# Fitting an antibody to an XRE family transcriptional regulator

How can a binder cover a patch of nonpolar side chains while satisfying the charges and backbone groups around it? This site on a bacterial XRE family transcriptional regulator poses that problem, with leucine, valine and proline lying alongside aspartate, arginine and glutamine. All structures and outcomes here are computed, not measured: each substitution is judged by how favorable its predicted interface looks.

Target sequence: MHLQSGETLRALMKQRGFSMARMGRYAGVSQSFIHRLCTGEKRSCKPRTAEHIAEALDVPVSLLFVLKESPTRGRNVHGSSTRKGSAA

Starting antibody Fv: VH: QVQLVQSGAEVKKPGASVKVSCKASGYSIADLIINWVRQATGQGLEWMGGMDAAKGLIGYAQKFQGRVTMTTNTAISTAYMELSSLRSEDTAVYYCVREFRFKAGSGYVVALLPWGQGTLVTVSS VL: QSVLTQPPSASGTPGQRVTISCSGSSSNIGSNHVSWYQQLPGTAPKLLIYSNYLRLSGVPDRFSGSKSGTSASLAIGGLQSEDEADYYCAAADNSVTLMTVFGGGTRLTVL

Predicted starting complex, target first:
Amino acid sequence: MHLQSGETLRALMKQRGFSMARMGRYAGVSQSFIHRLCTGEKRSCKPRTAEHIAEALDVPVSLLFVLKESPTRGRNVHGSSTRKGSAA
Amino acid sequence: QVQLVQSGAEVKKPGASVKVSCKASGYSIADLIINWVRQATGQGLEWMGGMDAAKGLIGYAQKFQGRVTMTTNTAISTAYMELSSLRSEDTAVYYCVREFRFKAGSGYVVALLPWGQGTLVTVSS
Amino acid sequence: QSVLTQPPSASGTPGQRVTISCSGSSSNIGSNHVSWYQQLPGTAPKLLIYSNYLRLSGVPDRFSGSKSGTSASLAIGGLQSEDEADYYCAAADNSVTLMTVFGGGTRLTVL
């Protein structure tokens, strides 16, 4: 799944009182990973990580992350994935 | 995931009141910001008011001030909009909708989703 | 009638780009972000765009939004027949607690 805006993520975290460390613990990723999402240095994460972030912030996943697979040739494998969270 | 299910269509006479319900599933209504928006046949969307029960905040559109009342019953996760002194011009579909509101930079973002299915209220003699 | 001003109608042919304007004031669009809603006949509105330009998941990238001053614009590129719908802009308004204001709506016809 792809984060649409690191600025939006940061704004929602501020509103809900989530530090990057606390969000990392909640979502099961490092504080550094959350920081890179917020700065835009990282845009992709696992569907389950996206769900945990959205749950922590009490917003639908569709507000923060793109649910549709990006267009790729052929199958959804890892870097593209077939049975992965594509159904997510 | 929140879903909003509204009460059924109503037929009212001028001068009566109507109370439309909006039941939230999957979440407590007390944790939601709920807006009420109406739409007369062939017309645009018209904001009536909004409620943030957790913060004790209610706002009403000036046009409806004094006629509209928004309440909640948290025990059954239901929001209500009551409109009194009905007129034929109040014939419309009434929607409840969840609002996400947050500050981004210097201004507020408002995103309205999900919408209830709508409740047709017909006011006729 | 509506607080935000939109043209009442717009039209285009398949493949064209159509732009729908939305004009407000300093208390709404001038201070706050814009969202856009699509309403198909007989259905509730659906959120397309929030925070001026961010598409909700599942919205095609041929939909784009922008804001300048007290005005906003929705552009639909590569117009398709399923885009025929009513479109509404909305924003917070600072004059009333929790107030959201809407445009009057634009009916888009695909010719």

The prefixes H: and L: mark the antibody's heavy and light chains, each numbered sequentially, and unprefixed residues belong to the target. Each mutant is made from, and compared with, the best design so far, called the incumbent.

## The light chain beside Gln4, Ser62 and Leu63

The first mutant has tryptophan in place of L:Tyr50, serine in place of L:Leu56 and histidine in place of L:Ser57, and is predicted to bind much more weakly. Originally, L:Tyr50 hydrogen-bonds to the Leu63 backbone, L:Leu56 rests against Ser62 and Leu63, and L:Ser57 pairs backbone to backbone with Ser62. The mutant cannot be placed reliably on the target, and no single substitution can be blamed.

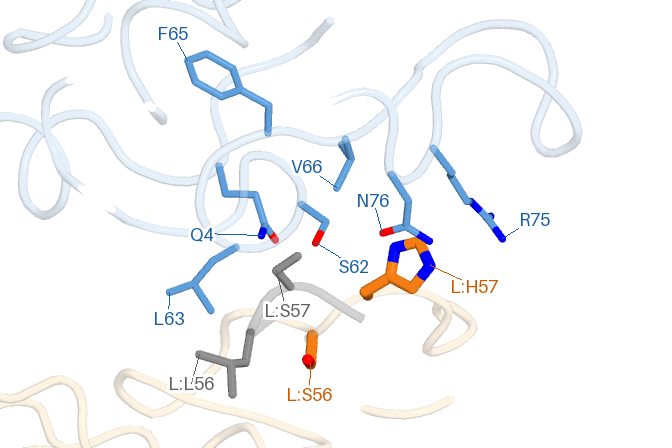
Histidine in place of L:Ser57 and serine in place of L:Leu56, with old side chains gray, new ones orange, and target residues, including Ser62, Leu63 and Val66, blue. These views use one predicted model apiece and draw its polar contacts as dashes; the text counts only contacts that most of the models share.

Combining histidine in place of H:Phe100, arginine in place of L:Tyr50 and glycine in place of L:Arg55 is expected to hurt greatly. No dependable complex emerges. H:Phe100 covers Val59, Pro60 and Leu63, and L:Tyr50 also lies against Leu63, so more polar replacements may suit this surface poorly.

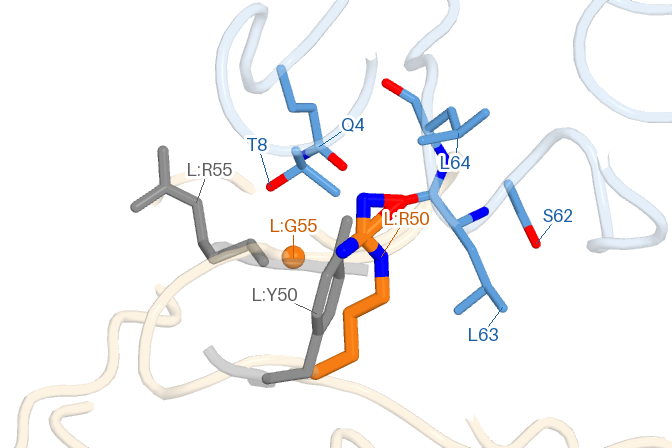
Arginine in place of L:Tyr50 and glycine in place of L:Arg55, near Gln4 and Leu63.

Tryptophan in place of L:Arg55 is predicted to boost binding. The backbone hydrogen bond to Gln4 persists, while the broad indole adds packing against Gln4, Val66, Ser70, Arg73 and Gly74. The backbones of L:Val59 and L:Pro60 also gain hydrogen bonds to Arg73, which may approach more easily once the antibody's arginine is gone. This mutant becomes the incumbent.

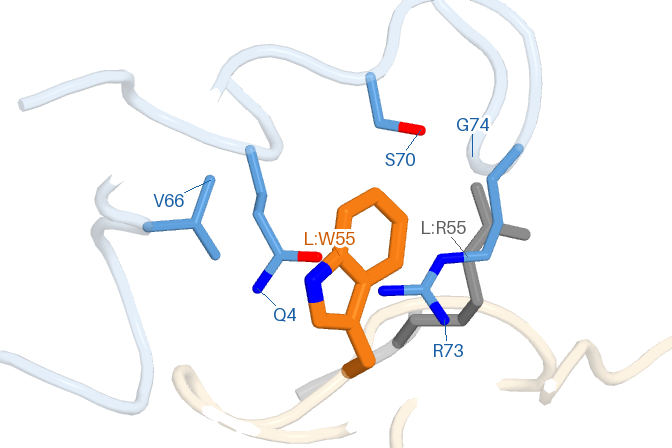
Tryptophan in place of L:Arg55, with Gln4, Val66 and Arg73.

## The heavy chain around Asp58 and Pro60

Arginine in place of H:Leu32 leaves predicted binding about the same. Where leucine has no steady contact, arginine forms a salt bridge with Asp58 and hydrogen bonds to the Leu57 and Asp58 backbones. However, it approaches the positive Arg16, and H:Tyr27 loses its hold on Asp58, so gains and losses may cancel. The incumbent stays.

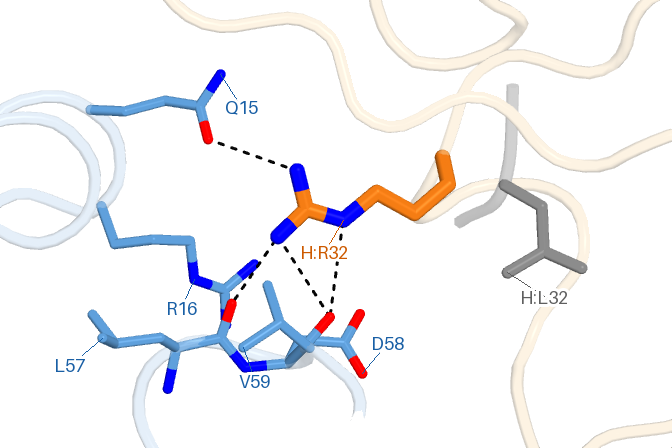
Arginine in place of H:Leu32, with Arg16, Leu57 and Asp58.

With arginine in place of H:Leu32, leucine in place of H:Phe100 and histidine in place of L:Tyr53, the antibody is predicted to bind more tightly. H:Arg32 again bridges to Asp58 and now also hydrogen-bonds to Gln15, while H:Tyr27 and H:Arg98 release Asp58. H:Leu100 keeps contact with Val59 but not Pro60, and L:His53, like the tyrosine, only grazes the target. These contacts do not reveal the source of the gain, and all three substitutions are carried forward.

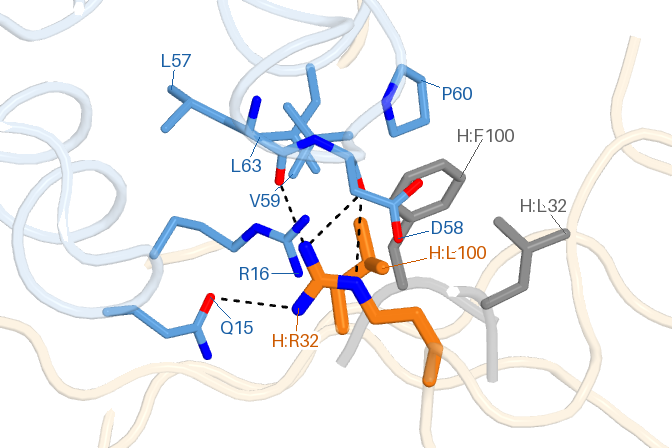
Leucine in place of H:Phe100 and arginine in place of H:Leu32, with Gln15, Asp58 and Val59.

Tyrosine in place of H:Arg32, leucine in place of H:Phe102 and tyrosine in place of H:Leu113 are together predicted to diminish binding sharply. The salt-bridging arginine disappears, as do the ring covering Thr8, Ala11 and Leu12 and the leucine against Pro60. The mutant's position is too uncertain to show what replaces those contacts.

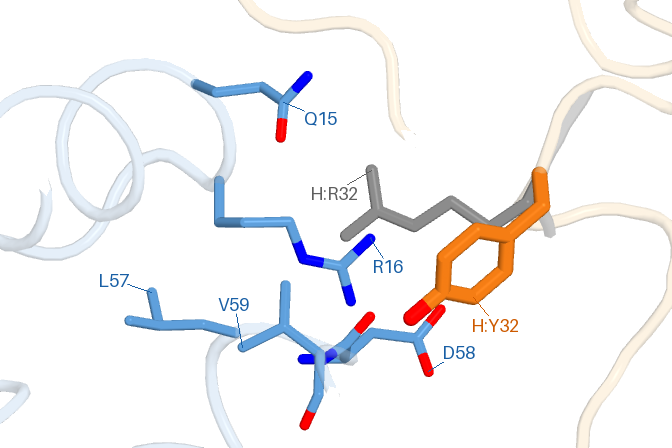
Tyrosine in place of H:Arg32, superimposed on the incumbent's pose near Gln15, Arg16 and Asp58.

Leucine in place of H:Ala111 is expected to hurt. Alanine scarcely reaches Leu63, whereas leucine packs against it. Added nonpolar contact would ordinarily be favorable, so the contacts leave this result unexplained.

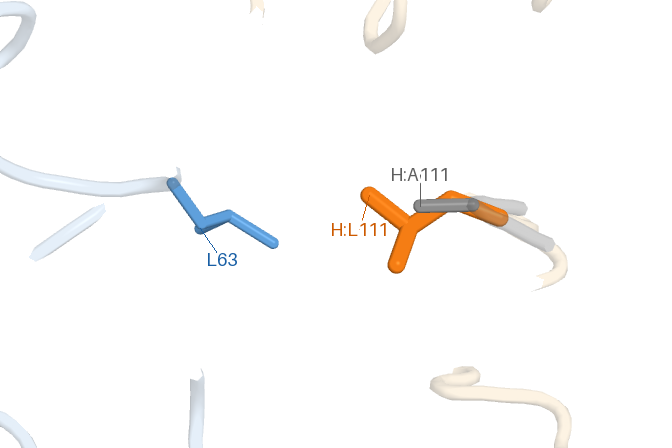
Leucine in place of H:Ala111, beside Leu63.

A mutant with phenylalanine in place of H:Leu113 is predicted to bind far more weakly. The ring retains leucine's contact with Pro60 and reaches Leu63 as well. Perhaps this space accommodates a branched aliphatic side chain better than a larger, rigid ring: touching more of the target need not mean fitting it better.

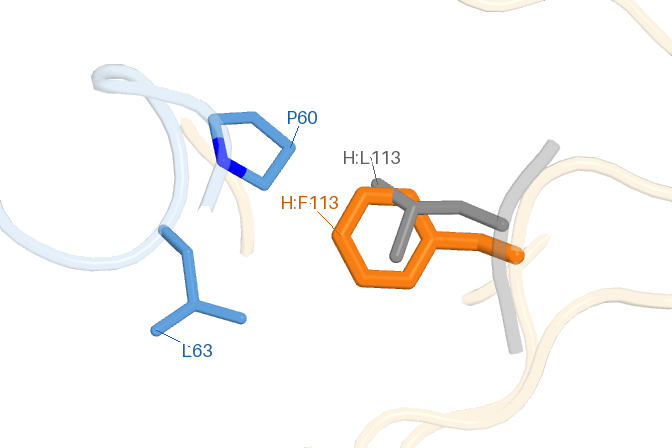
Phenylalanine in place of H:Leu113, with Pro60 and Leu63.

On its own, tyrosine in place of H:Arg32 is predicted to diminish binding. Tyrosine touches and hydrogen-bonds to Asp58 but cannot form a salt bridge, and the bonds to Gln15 and Leu57 are lost. The antibody also shifts, separating L:Leu56 from Leu63. Since uncharged leucine matches arginine in an earlier mutant, lost charge is probably only part of the explanation.

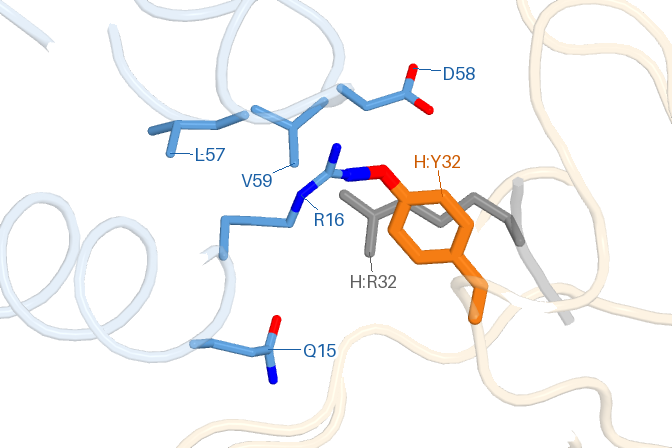
Tyrosine in place of H:Arg32, with Gln15, Leu57 and Asp58.

## Where both chains meet Leu63

Phenylalanine in place of H:Leu100, lysine in place of L:Tyr50 and phenylalanine in place of L:Leu54 are jointly expected to hurt severely. Local contacts largely survive: H:Phe100 covers Val59, Pro60 and Leu63, L:Lys50 keeps the Leu63 interactions and adds a hydrogen bond to Gln4, and L:Phe54 still meets Gln4 and Ser5. The cost may lie in partly burying lysine's charge, or in a shifted pose that lacks the salt bridge from H:Arg32 to Asp58.

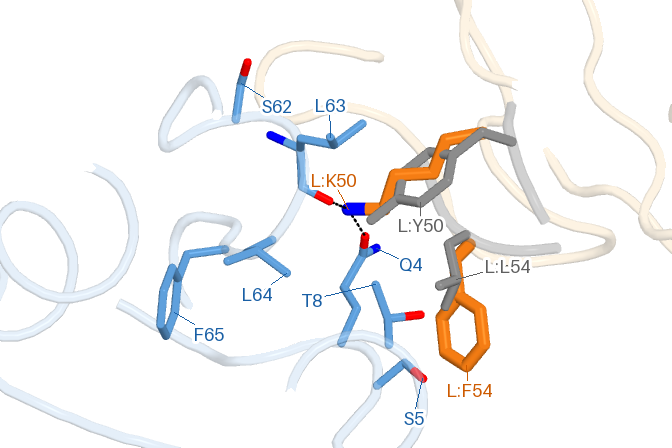
Lysine in place of L:Tyr50 and phenylalanine in place of L:Leu54, with Gln4, Ser5 and Leu63.

Serine in place of L:Tyr50 is predicted to diminish binding greatly, leaving no trustworthy pose. Serine retains a hydroxyl but is presumably too short to reach the Leu63 backbone or cover that residue as tyrosine does. Here a framework substitution alone suffices for a large predicted loss.

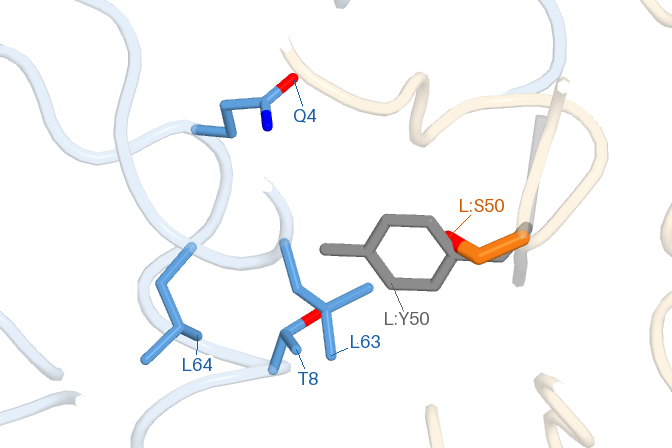
Serine in place of L:Tyr50, near Gln4, Thr8 and Leu63.

Pairing histidine in place of H:Asp31 with tryptophan in place of H:Phe102 is expected to help. Histidine makes no steady contact but removes a negative charge near Asp58. Tryptophan keeps Thr8 and Leu12 and trades Ala11 for Leu63. As the antibody shifts, H:Arg98 regains its salt bridge to Asp58 and bonds to that residue's backbone, though it nears Arg16; H:Arg32 withdraws from Gln15, Arg16 and Leu57. Reduced repulsion and better packing could both contribute, and the double mutant becomes the incumbent.

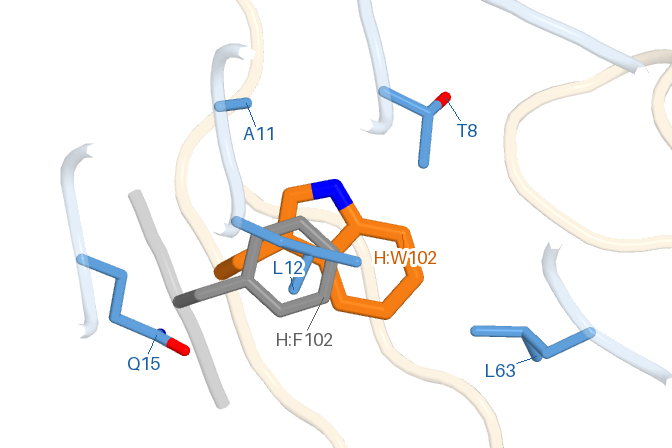
Tryptophan in place of H:Phe102, with Thr8, Leu12 and Leu63.

Isoleucine in place of H:Leu100 makes little difference to predicted binding. Both isomers contact Val59 and Leu63, suggesting that the branch point matters little. Although the pose moves and L:Tyr50 gains a hydrogen bond to Gln4, the substitution is not kept.

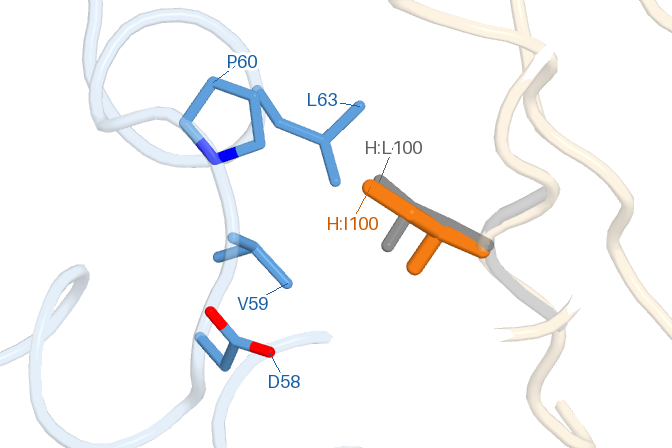
Isoleucine in place of H:Leu100, with Val59 and Leu63.

## The Gln4 edge and the nonpolar patch

The mutant carrying glycine in place of L:Leu54 and isoleucine in place of L:Trp55 is predicted to bind much more weakly. In its altered pose, glycine merely brushes Gln4, whereas leucine covers Gln4 and Ser5. Isoleucine preserves the backbone hydrogen bond to Gln4 but none of tryptophan's packing against Gln4, Val66 and Arg73. Side-chain bulk appears to matter along this edge.

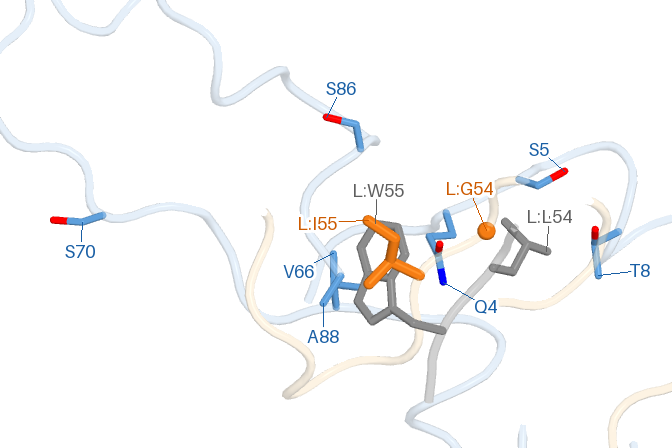
Isoleucine in place of L:Trp55 and glycine in place of L:Leu54, with Gln4, Ser5 and Val66.

Tyrosine in place of H:Leu100 is expected neither to help nor to hurt appreciably. The ring adds Pro60 to the contacts with Val59 and Leu63, but the pose shifts and H:Leu113 loses Pro60, perhaps an even exchange. Leucine stays.

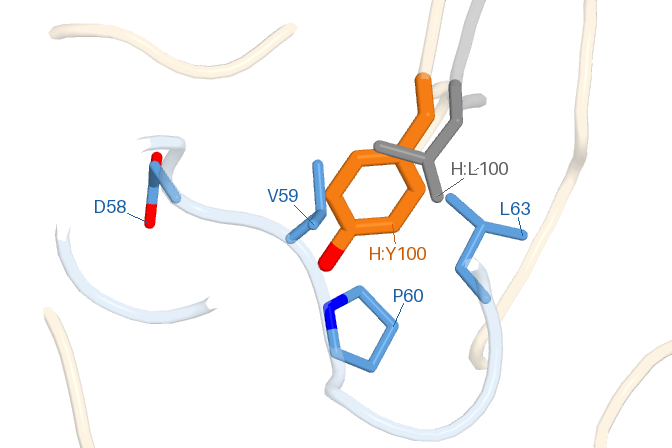
Tyrosine in place of H:Leu100, with Val59, Pro60 and Leu63.

Arginine in place of H:Lys103, together with isoleucine in place of L:Tyr50, is predicted to diminish binding steeply. Either basic residue only skims Ala11. Isoleucine still touches Leu63, but its side chain cannot hydrogen-bond to the backbone. In the shifted complex, L:Leu54 loses Ser5 and L:Trp55 stops packing against Gln4; new heavy-chain contacts with Glu7 and Ala11 apparently fail to compensate.

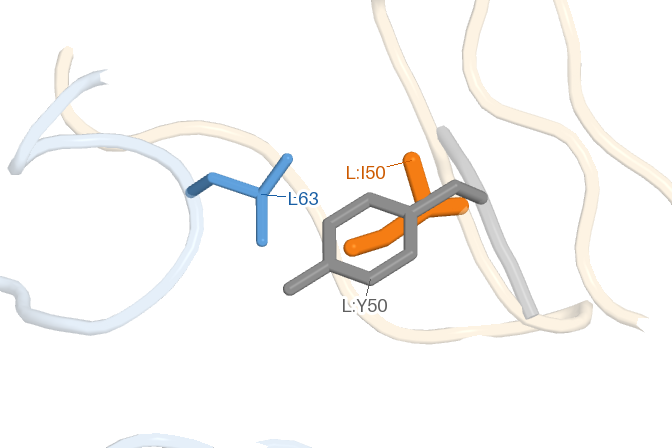
Isoleucine in place of L:Tyr50 beside Leu63, with the incumbent superimposed on the mutant's pose.

With valine in place of H:Leu100, leucine in place of L:Tyr50 and serine in place of L:Leu54, the antibody is predicted to bind far more weakly. Valine maintains the contacts with Val59 and Leu63, but L:Leu50 touches Leu63 without a hydrogen bond, and L:Ser54 has no lasting contact. The pose changes, and L:Leu56 and L:Ser57 lose packing and backbone bonding to Ser62, respectively, suggesting a general loosening of the light chain's grip.

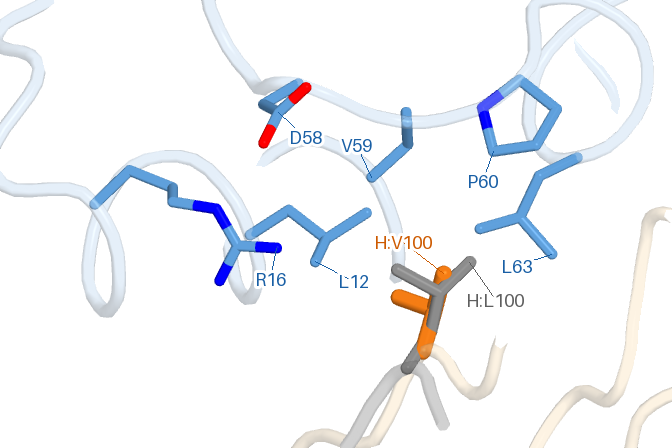
Valine in place of H:Leu100, with Val59, Pro60 and Leu63.

## The whole interface

The best design has histidine in place of H:Asp31, arginine in place of H:Leu32, leucine in place of H:Phe100, tryptophan in place of H:Phe102, histidine in place of L:Tyr53 and tryptophan in place of L:Arg55. It is predicted to bind far more tightly than the starting antibody, with a confidently modelled interface.

Final sequence: VH: QVQLVQSGAEVKKPGASVKVSCKASGYSIAHRIINWVRQATGQGLEWMGGMDAAKGLIGYAQKFQGRVTMTTNTAISTAYMELSSLRSEDTAVYYCVRELRWKAGSGYVVALLPWGQGTLVTVSS VL: QSVLTQPPSASGTPGQRVTISCSGSSSNIGSNHVSWYQQLPGTAPKLLIYSNHLWLSGVPDRFSGSKSGTSASLAIGGLQSEDEADYYCAAADNSVTLMTVFGGGTRLTVL

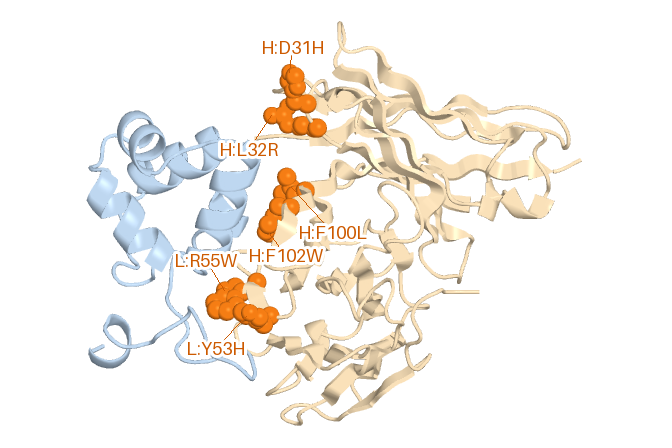
The final complex, with the target pale blue, the antibody pale orange and the substituted side chains as orange spheres.

On the light chain, the predictions favor L:Tyr50, an uncharged ring that both covers Leu63 and hydrogen-bonds to its backbone. Every mutant replacing it fares much worse, though only serine is tested alone. They also favor a large aromatic, L:Trp55, against Gln4, Val66 and Arg73, with L:Leu54 covering Gln4 and Ser5, and L:Leu56 and L:Ser57 holding Ser62.

On the heavy chain, the favored design meets Asp58 with positive H:Arg32 and H:Arg98 and lays H:Trp102 across Thr8, Leu12 and Leu63, although the gains here come only from combined substitutions. The nonpolar contact at H:Leu100 tolerates isoleucine or tyrosine. The predictions argue against enlarging H:Ala111, putting a ring in place of H:Leu113, trimming L:Leu54 and L:Trp55 together and, more tentatively, leaving a negative charge beside Asp58.